Side-chain replacements in a minibinder against a DUF4219 domain-containing protein

The target is a DUF4219 domain-containing protein from Liliopsida.

Target sequence: MSGGKGDGAEVSGVKEGATVIQRIVREVGGGTAFPLLTKTNYSDWALLMRVKLKARGLWDAVDKGGADPQEDMMALDALVSAVPPEMVATVADKRSAKEAWDAIATMRVGDDRVKKAAAQQLRSQFDRAMFVEGESVEDFALRLNGMVTTLATLGEKVEEHTVVEKILRCVPPRLKQITLAISTLLDVQSLTVANLMGRLKTAEDAFEEPPSLLQ

Starting binder sequence: MEKINFSDLTDDELKYFLYALIFLYMLPDEDGEEAENRFIDFMERLARKHGNEDLYRMAQRMRKMSSEERREHFRELFRQALERFKEIQRRQ

Backbone model:
Amino acid sequence: MSGGKGDGAEVSGVKEGATVIQRIVREVGGGTAFPLLTKTNYSDWALLMRVKLKARGLWDAVDKGGADPQEDMMALDALVSAVPPEMVATVADKRSAKEAWDAIATMRVGDDRVKKAAAQQLRSQFDRAMFVEGESVEDFALRLNGMVTTLATLGEKVEEHTVVEKILRCVPPRLKQITLAISTLLDVQSLTVANLMGRLKTAEDAFEEPPSLLQ
Amino acid sequence: MEKINFSDLTDDELKYFLYALIFLYMLPDEDGEEAENRFIDFMERLARKHGNEDLYRMAQRMRKMSSEERREHFRELFRQALERFKEIQRRQ
Repeated sequence: MSGGKGDGAEVSGVKEGATVIQRIVREVGGGTAFPLLTKTNYSDWALLMRVKLKARGLWDAVDKGGADPQEDMMALDALVSAVPPEMVATVADKRSAKEAWDAIATMRVGDDRVKKAAAQQLRSQFDRAMFVEGESVEDFALRLNGMVTTLATLGEKVEEHTVVEKILRCVPPRLKQITLAISTLLDVQSLTVANLMGRLKTAEDAFEEPPSLLQ
Repeated sequence: MEKINFSDLTDDELKYFLYALIFLYMLPDEDGEEAENRFIDFMERLARKHGNEDLYRMAQRMRKMSSEERREHFRELFRQALERFKEIQRRQ
């Protein structure tokens, strides 16, 4: 933690005597005085923006609102300069810097809510998935693995043994005795989807050969 | 090996018996001895359910055997269970 509490001692705002090196680094690093908001840096972005706005005397306009029109416009301009192009119209259209700040925060919370809702919907779909009539075991496993992969991109991990257990519960009646044998004889927690597929296929194919050939 | 009376098993129990023996006898895996013990436990439970003394005695004997000795007995159990299964299908 920095020892500077006053005007953001770690960030040299517009103080006279700022070093040439500091100006050059800032201009080379982005061409703006403000950080650029991304989908993944809101917390760091907001912290830095607070410091930079305080250094310029503009934070109260953003935090509390009610600033004189010139300060409000200067704060709004700073926010517009710090957001990606797709957000510029939304942020610039706000009546105040405070409303713009709140909208940026809300869009970040909204994106997270949409992601969580998508994950919950897909997890519900996974839990309800059933073998479709005539579907091969391999095709069902591929459907489940597709859902697992998508859930991982949404931040929800599904363990392989969960997929194995799902398949064992969902098989159509023609496979129920096979899966009962598997689940009572073998350690399901250590079974992979690949091993399960091989055992189901071998047992399924056994009805296509005369039993004497199995000896 | 002693002949086992499978006539008191339901069709579903007999199918399970056959599939379990395929996995133990023809498709052994690295958990073989533990899987064998679980099957022997099942044989014992099934024998108690039906009062099947032949099956119970066989389960007790197999529990004391090595995996090599058990393999020949699993083969014979499969042959006998399969014969019963074929008998049921011929009566239809």

All structures and outcomes here are computed rather than measured, with each effect judged by comparing predicted complexes.

1. The first mutant combines M26->L, in the binder's first helix, with the loop replacement D31->Y. M26 rests against target L214, while D31 only grazes target D187. Predicted binding is weaker, so the starting design remains the parent. The mutant has no reliable modelled pose, and the loss cannot be assigned to either replacement.

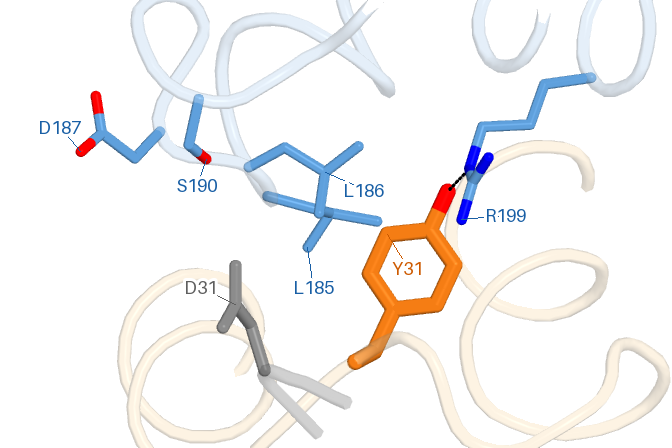
D31->Y near target L185, D187 and R199, with the old side chain in gray, the new one in orange and target residues in blue. These views use one predicted model apiece and draw its polar contacts as dashes; the text counts only contacts that most of the models share.

2. M26->F puts an aromatic ring in place of the methionine that touches target L214. This mutant outperforms the parent in silico and succeeds it. F26 lies against target P211 and L213, and binder F85 gains contact with target F207. Better packing along this nonpolar stretch of the target may explain the gain.

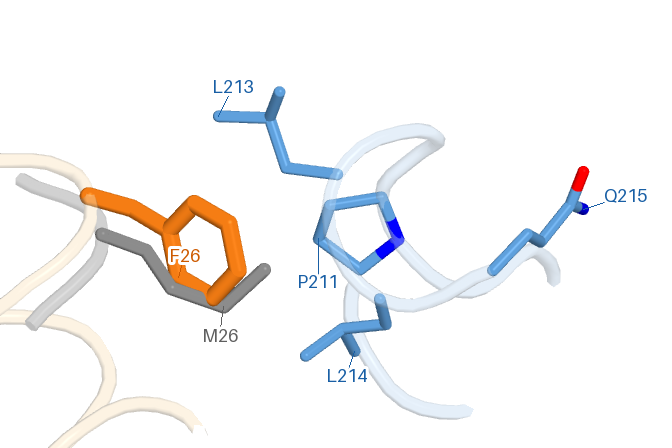
M26->F beside target P211, L213 and L214.

3. I22->S and F23->M alter neighbors in the first helix. I22 contacts target A206, and F23 reaches target I178, A181, I182, R199 and A203. Predicted affinity is lower, and neither replacement is kept. S22 only brushes the target, M23 meets target A181, I182 and L186, and a backbone hydrogen bond between binder L27 and target R199 disappears. Thinner hydrophobic packing is a plausible cause, though the two effects cannot be separated.

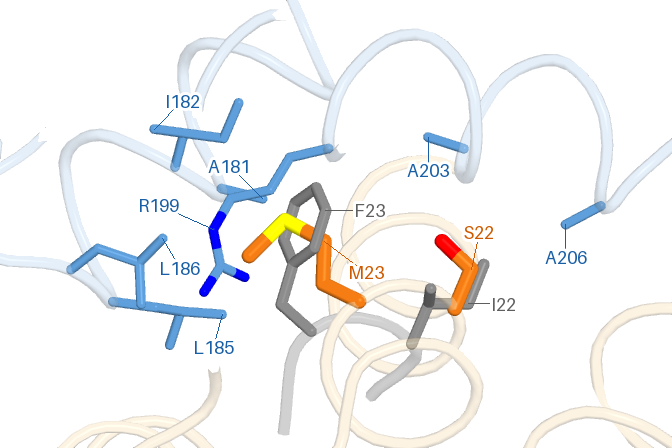
I22->S and F23->M with target A181, I182, L186 and A206.

4. Y19->M replaces a first-helix tyrosine that spans target Q177, I178, A203 and F207. Predicted binding is much weaker, and Y19 stays. No dependable complex emerges, suggesting that a flexible methionine cannot stand in for the broad ring bridging these residues.

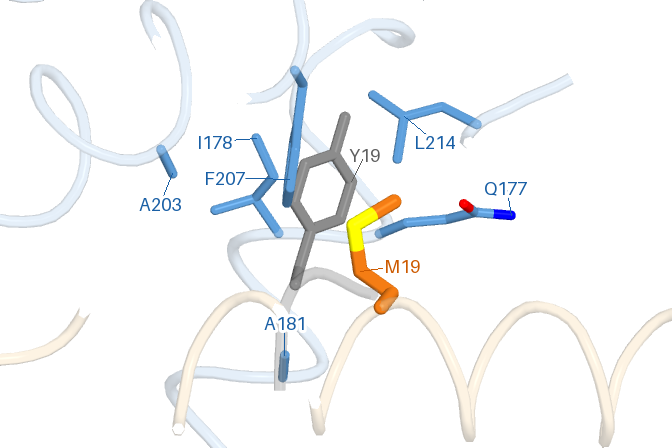
Y19->M among target Q177, I178, A203 and F207.

5. F26->W is paired with D29->L. In the parent, F26 touches target P211 and L213, and the loop residue D29 forms a salt bridge with target R199. The pair is computed to be strongly unfavorable and is discarded. The binder cannot be placed with confidence; the bulkier ring, the lost charge or both could be responsible.

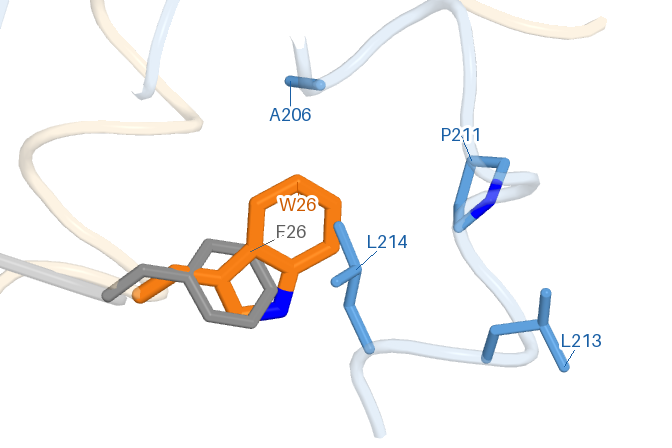
F26->W near target P211, L213 and L214.

6. D12->E and A20->L enlarge two side chains of the first helix. D12 contacts target Q177, whereas A20 just skims target A181 and L185. The mutant underperforms in silico, leaving the parent unchanged. L20 sits against target A181, T184 and L185, but E12 has no stable partner, and binder K15, L18 and Y19 lose contact with target Q177, F207 and A203, respectively. Although other contacts form, the added bulk may shift the helix into a poorer fit.

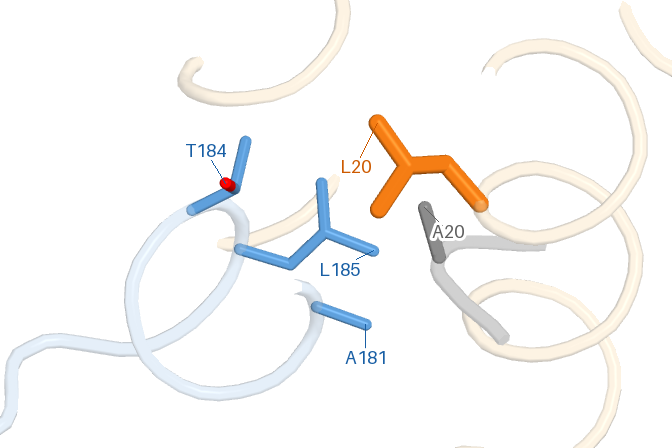
A20->L facing target A181, T184 and L185.

7. Y16->V in the first helix accompanies F85->Y in the fourth. Y16 lies on target L180 and A181 and hydrogen-bonds to target T184, while F85 touches target F207. Predicted affinity is higher, and both replacements are carried forward. V16 contacts target Q177, L180 and A181, and Y85 remains on F207. Binder D12 gains a hydrogen bond to target Q177, binder F42 reaches target T184, and binder R38 moves its hydrogen bond from the backbone of target L185 to that of L186. The interface may settle more favorably, but neither replacement can be credited alone.

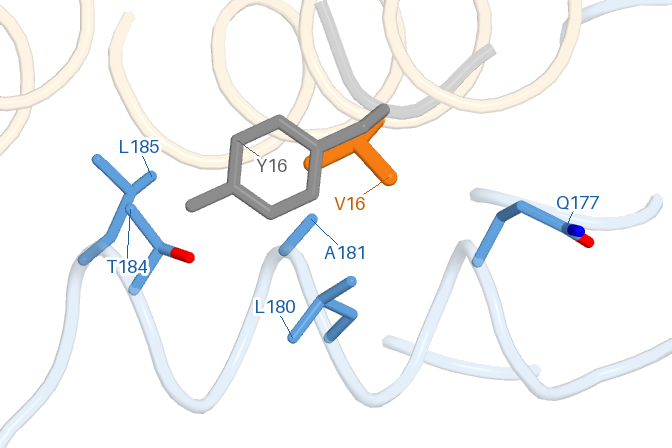
Y16->V with target Q177, L180, A181 and T184.

8. F26->L removes a ring that, in this parent, touches target L213. Predicted binding is about the same, and F26 is retained. L26 meets target T202 and binder I22 gains target F207, while binder L27 leaves T202 and the salt bridge from binder D29 to target R199 is lost. These changes may offset one another, and the salt bridge appears dispensable here.

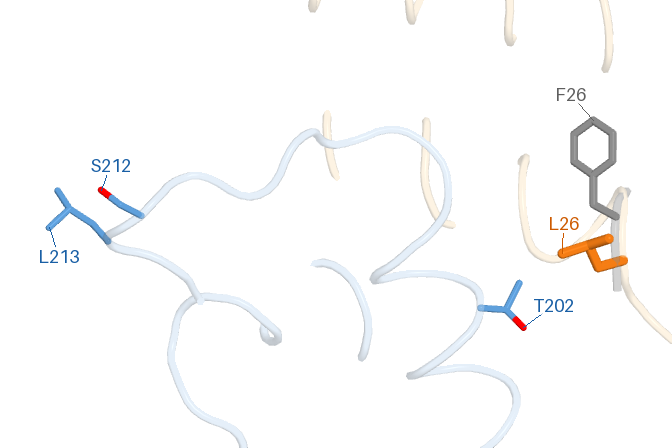
F26->L near target T202 and L213.

9. F39->K replaces a second-helix phenylalanine that rests on target L185. Predicted affinity is far lower, so the parent stands. There is no trustworthy pose to inspect, but a charged lysine probably suits this hydrophobic site poorly and might also disturb the binder's own packing.

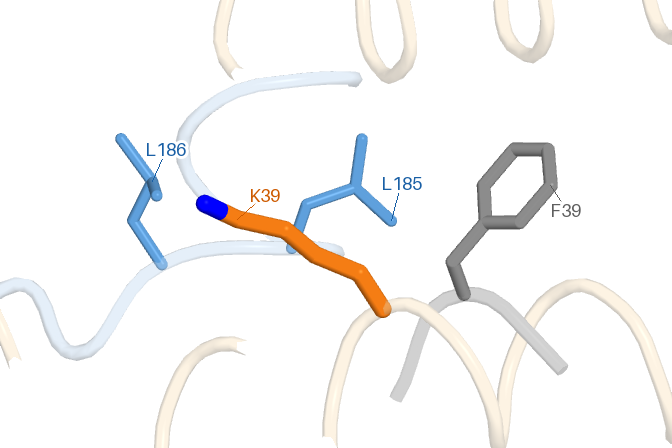
F39->K beside target L185 and L186.

10. F42->Y adds a hydroxyl to the second-helix ring that contacts target T184. The replacement is computed to be neutral and is not adopted. Y42 keeps that contact, and binder I22 picks up target F207. The site seems to accept either ring, with no evident use for the hydroxyl.

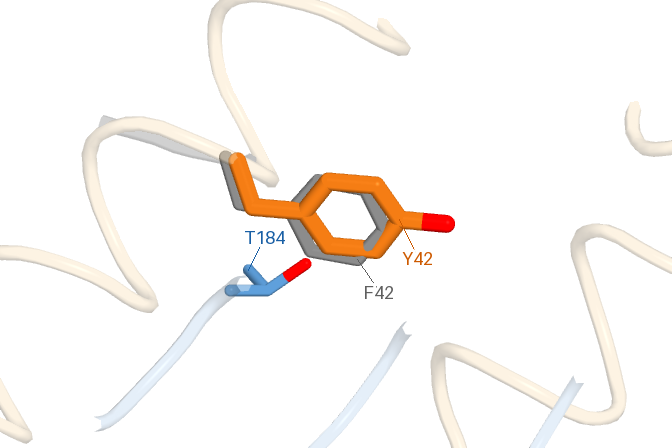
F42->Y next to target T184.

11. F26->I exchanges the ring against target L213 for a branched aliphatic side chain. The mutant matches the parent in silico, and F26 stays. I26 makes no consistent target contact, while binder I22 again reaches target F207. Contact with L213 thus appears unnecessary in this background.

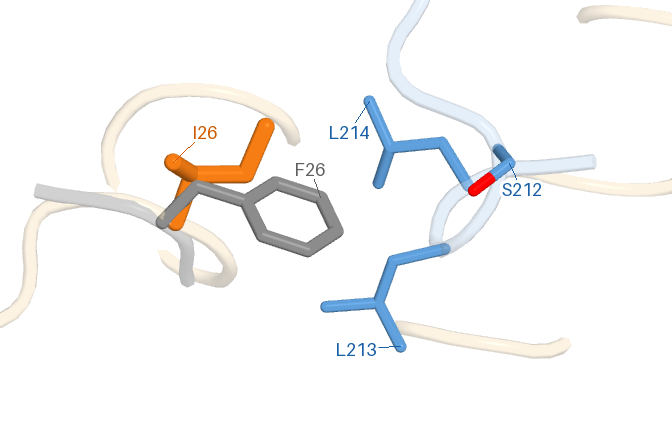
F26->I near target S212, L213 and L214.

12. Y25->I changes a first-helix residue with no persistent contact to the target. Predicted binding is stronger, and the mutant becomes the parent. I25 also lacks a stable target partner. Binder I22 gains target F207, but that happens in neutral mutants too, so the contacts do not explain the result. An indirect effect on the binder's own structure is possible.

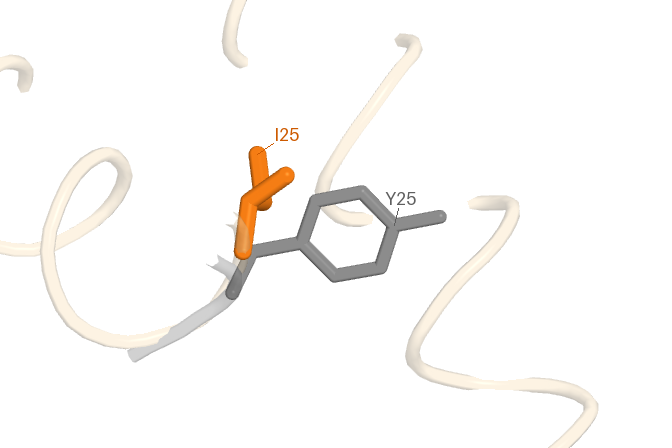
Y25->I, with no target residue near enough to be drawn.

13. A20->D and L24->M replace two first-helix residues that both lie against target L185. The mutant underperforms by a wide margin in silico and is dropped. Its pose is uncertain. Burying an aspartate beside a leucine would probably be costly, although a contribution from M24 cannot be excluded.

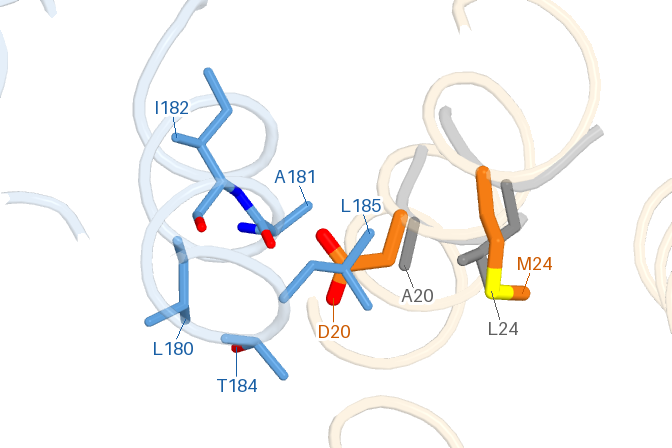
A20->D and L24->M laid onto the parent's pose, near target A181, T184 and L185.

14. F23->L shrinks a side chain that now contacts target I178, A181, I182, L185, R199 and A203. Predicted affinity is essentially unchanged, and the parent is kept. L23 gives up I178 and A203 but holds the rest, and binder I25 reaches target L214. Leucine apparently covers enough of this largely nonpolar patch.

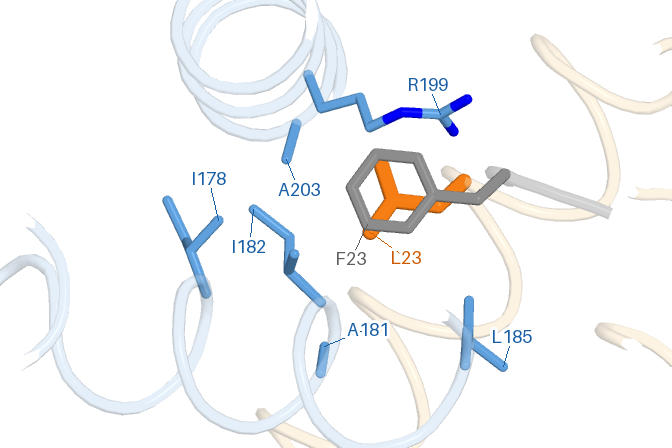
F23->L among target I178, A181, I182, L185, R199 and A203.

15. F23->L is now combined with L82->Y in the fourth helix. F23 occupies the patch just described, and L82 has no regular target contact. The combination is computed to be favorable and becomes the parent. L23 makes the same contacts as in the single mutant, Y82 meets target P210, and binder F26 gains target P211. Since F23->L alone is neutral, the gain probably comes from the tyrosine ring lying against proline, perhaps in concert with L23.

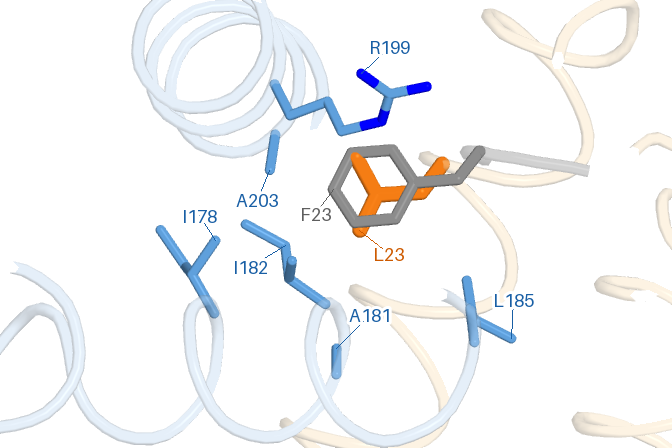
F23->L in the double mutant, with target A181, I182, L185 and R199.

16. D31->L makes a loop position hydrophobic where the aspartate has no lasting target contact. Predicted binding hardly changes, so D31 remains. L31 touches target L186 and R199, binder R38 packs against L186, and binder L23 and F26 gain target T202. However, L23 loses target A181 and I182, so the new packing may merely compensate for the old.

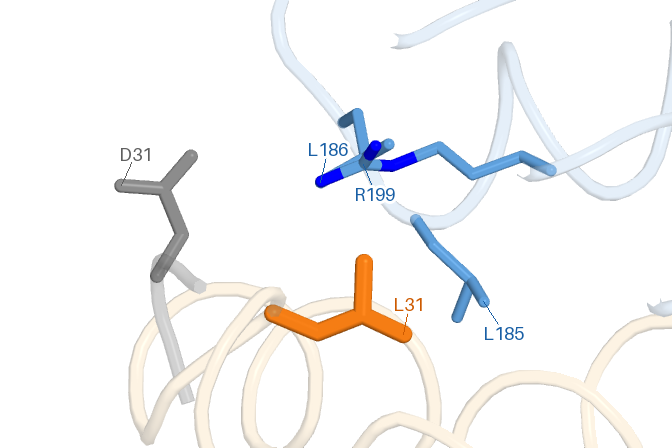
D31->L near target L186 and R199, with the parent binder laid onto the mutant's pose.

17. K15->Q removes the charge from a first-helix residue lying along target Q177 and F207. The mutant performs like the parent in silico and is not carried forward. Q15 retains only Q177, suggesting that neither the charge nor this contact with F207 is essential.

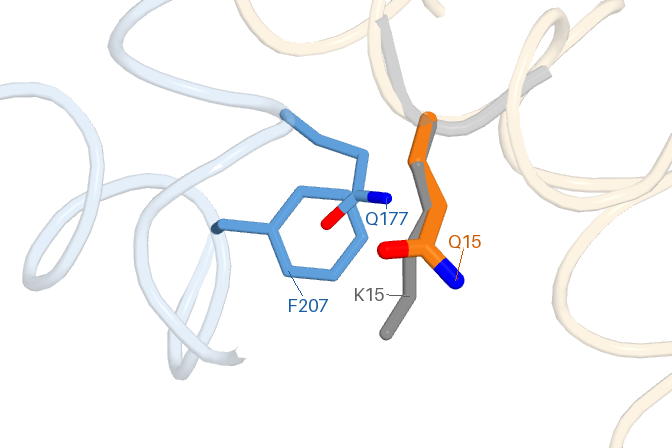
K15->Q with target Q177 and F207.

18. V16->K introduces a long, charged side chain where valine touches target Q177, L180 and A181. Predicted affinity is similar, and V16 stays. K16 preserves those contacts and hydrogen-bonds to target T184, while binder D12 trades its hydrogen bond to target Q177 for simple packing. The lysine's hydrocarbon stem probably substitutes for valine, and the new bond brings no net benefit.

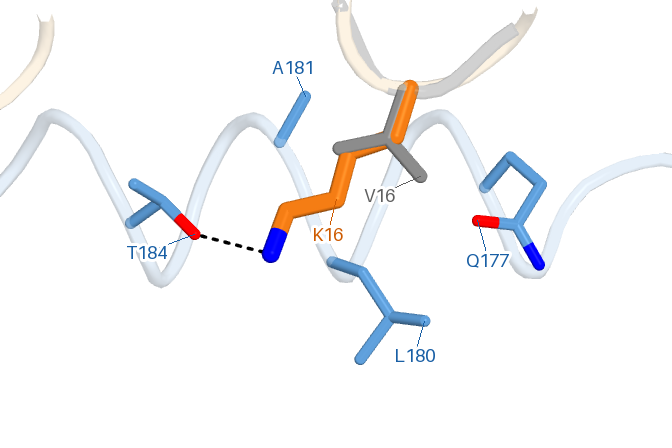
V16->K beside target Q177, L180, A181 and T184.

The best design overall is mutant 15, whose predicted binding is much stronger than that of the starting design. It carries Y16->V, F23->L, Y25->I, M26->F, L82->Y and F85->Y.

Final binder sequence: MEKINFSDLTDDELKVFLYALILLIFLPDEDGEEAENRFIDFMERLARKHGNEDLYRMAQRMRKMSSEERREHFRELFRQAYERYKEIQRRQ

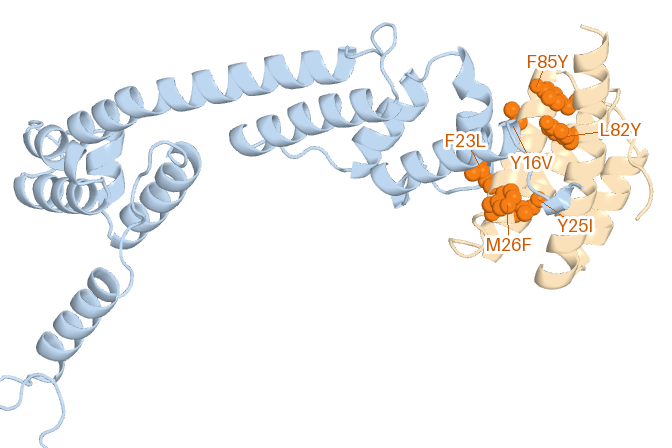
The final complex, with the target in pale blue, the binder in pale orange and side chains that differ from the start as orange spheres.

The predictions favor a largely hydrophobic first helix, supported by the second and fourth. Binder Y19 appears central, with its ring spanning target Q177, I178, A203 and F207. Target L185 is best surrounded by nonpolar binder residues, namely a small A20 together with L24 and F39. Position 23 accepts leucine or phenylalanine, and I22 covers target A206 and F207. Rings at binder positions 82 and 85 suit target P210 and F207. Phenylalanine is preferred to methionine at 26, although leucine and isoleucine match it in a later parent, and isoleucine is preferred to tyrosine at 25 despite making no steady contact.

Binder positions 15, 16, 31 and 42 tolerate some variation, and extra contacts there need not raise predicted affinity. The predictions disfavor methionine at 19 and lysine at 39. On the less certain evidence of paired replacements, they also argue against charge or bulk at 20, serine at 22 with methionine at 23, and tryptophan at 26 with leucine at 29.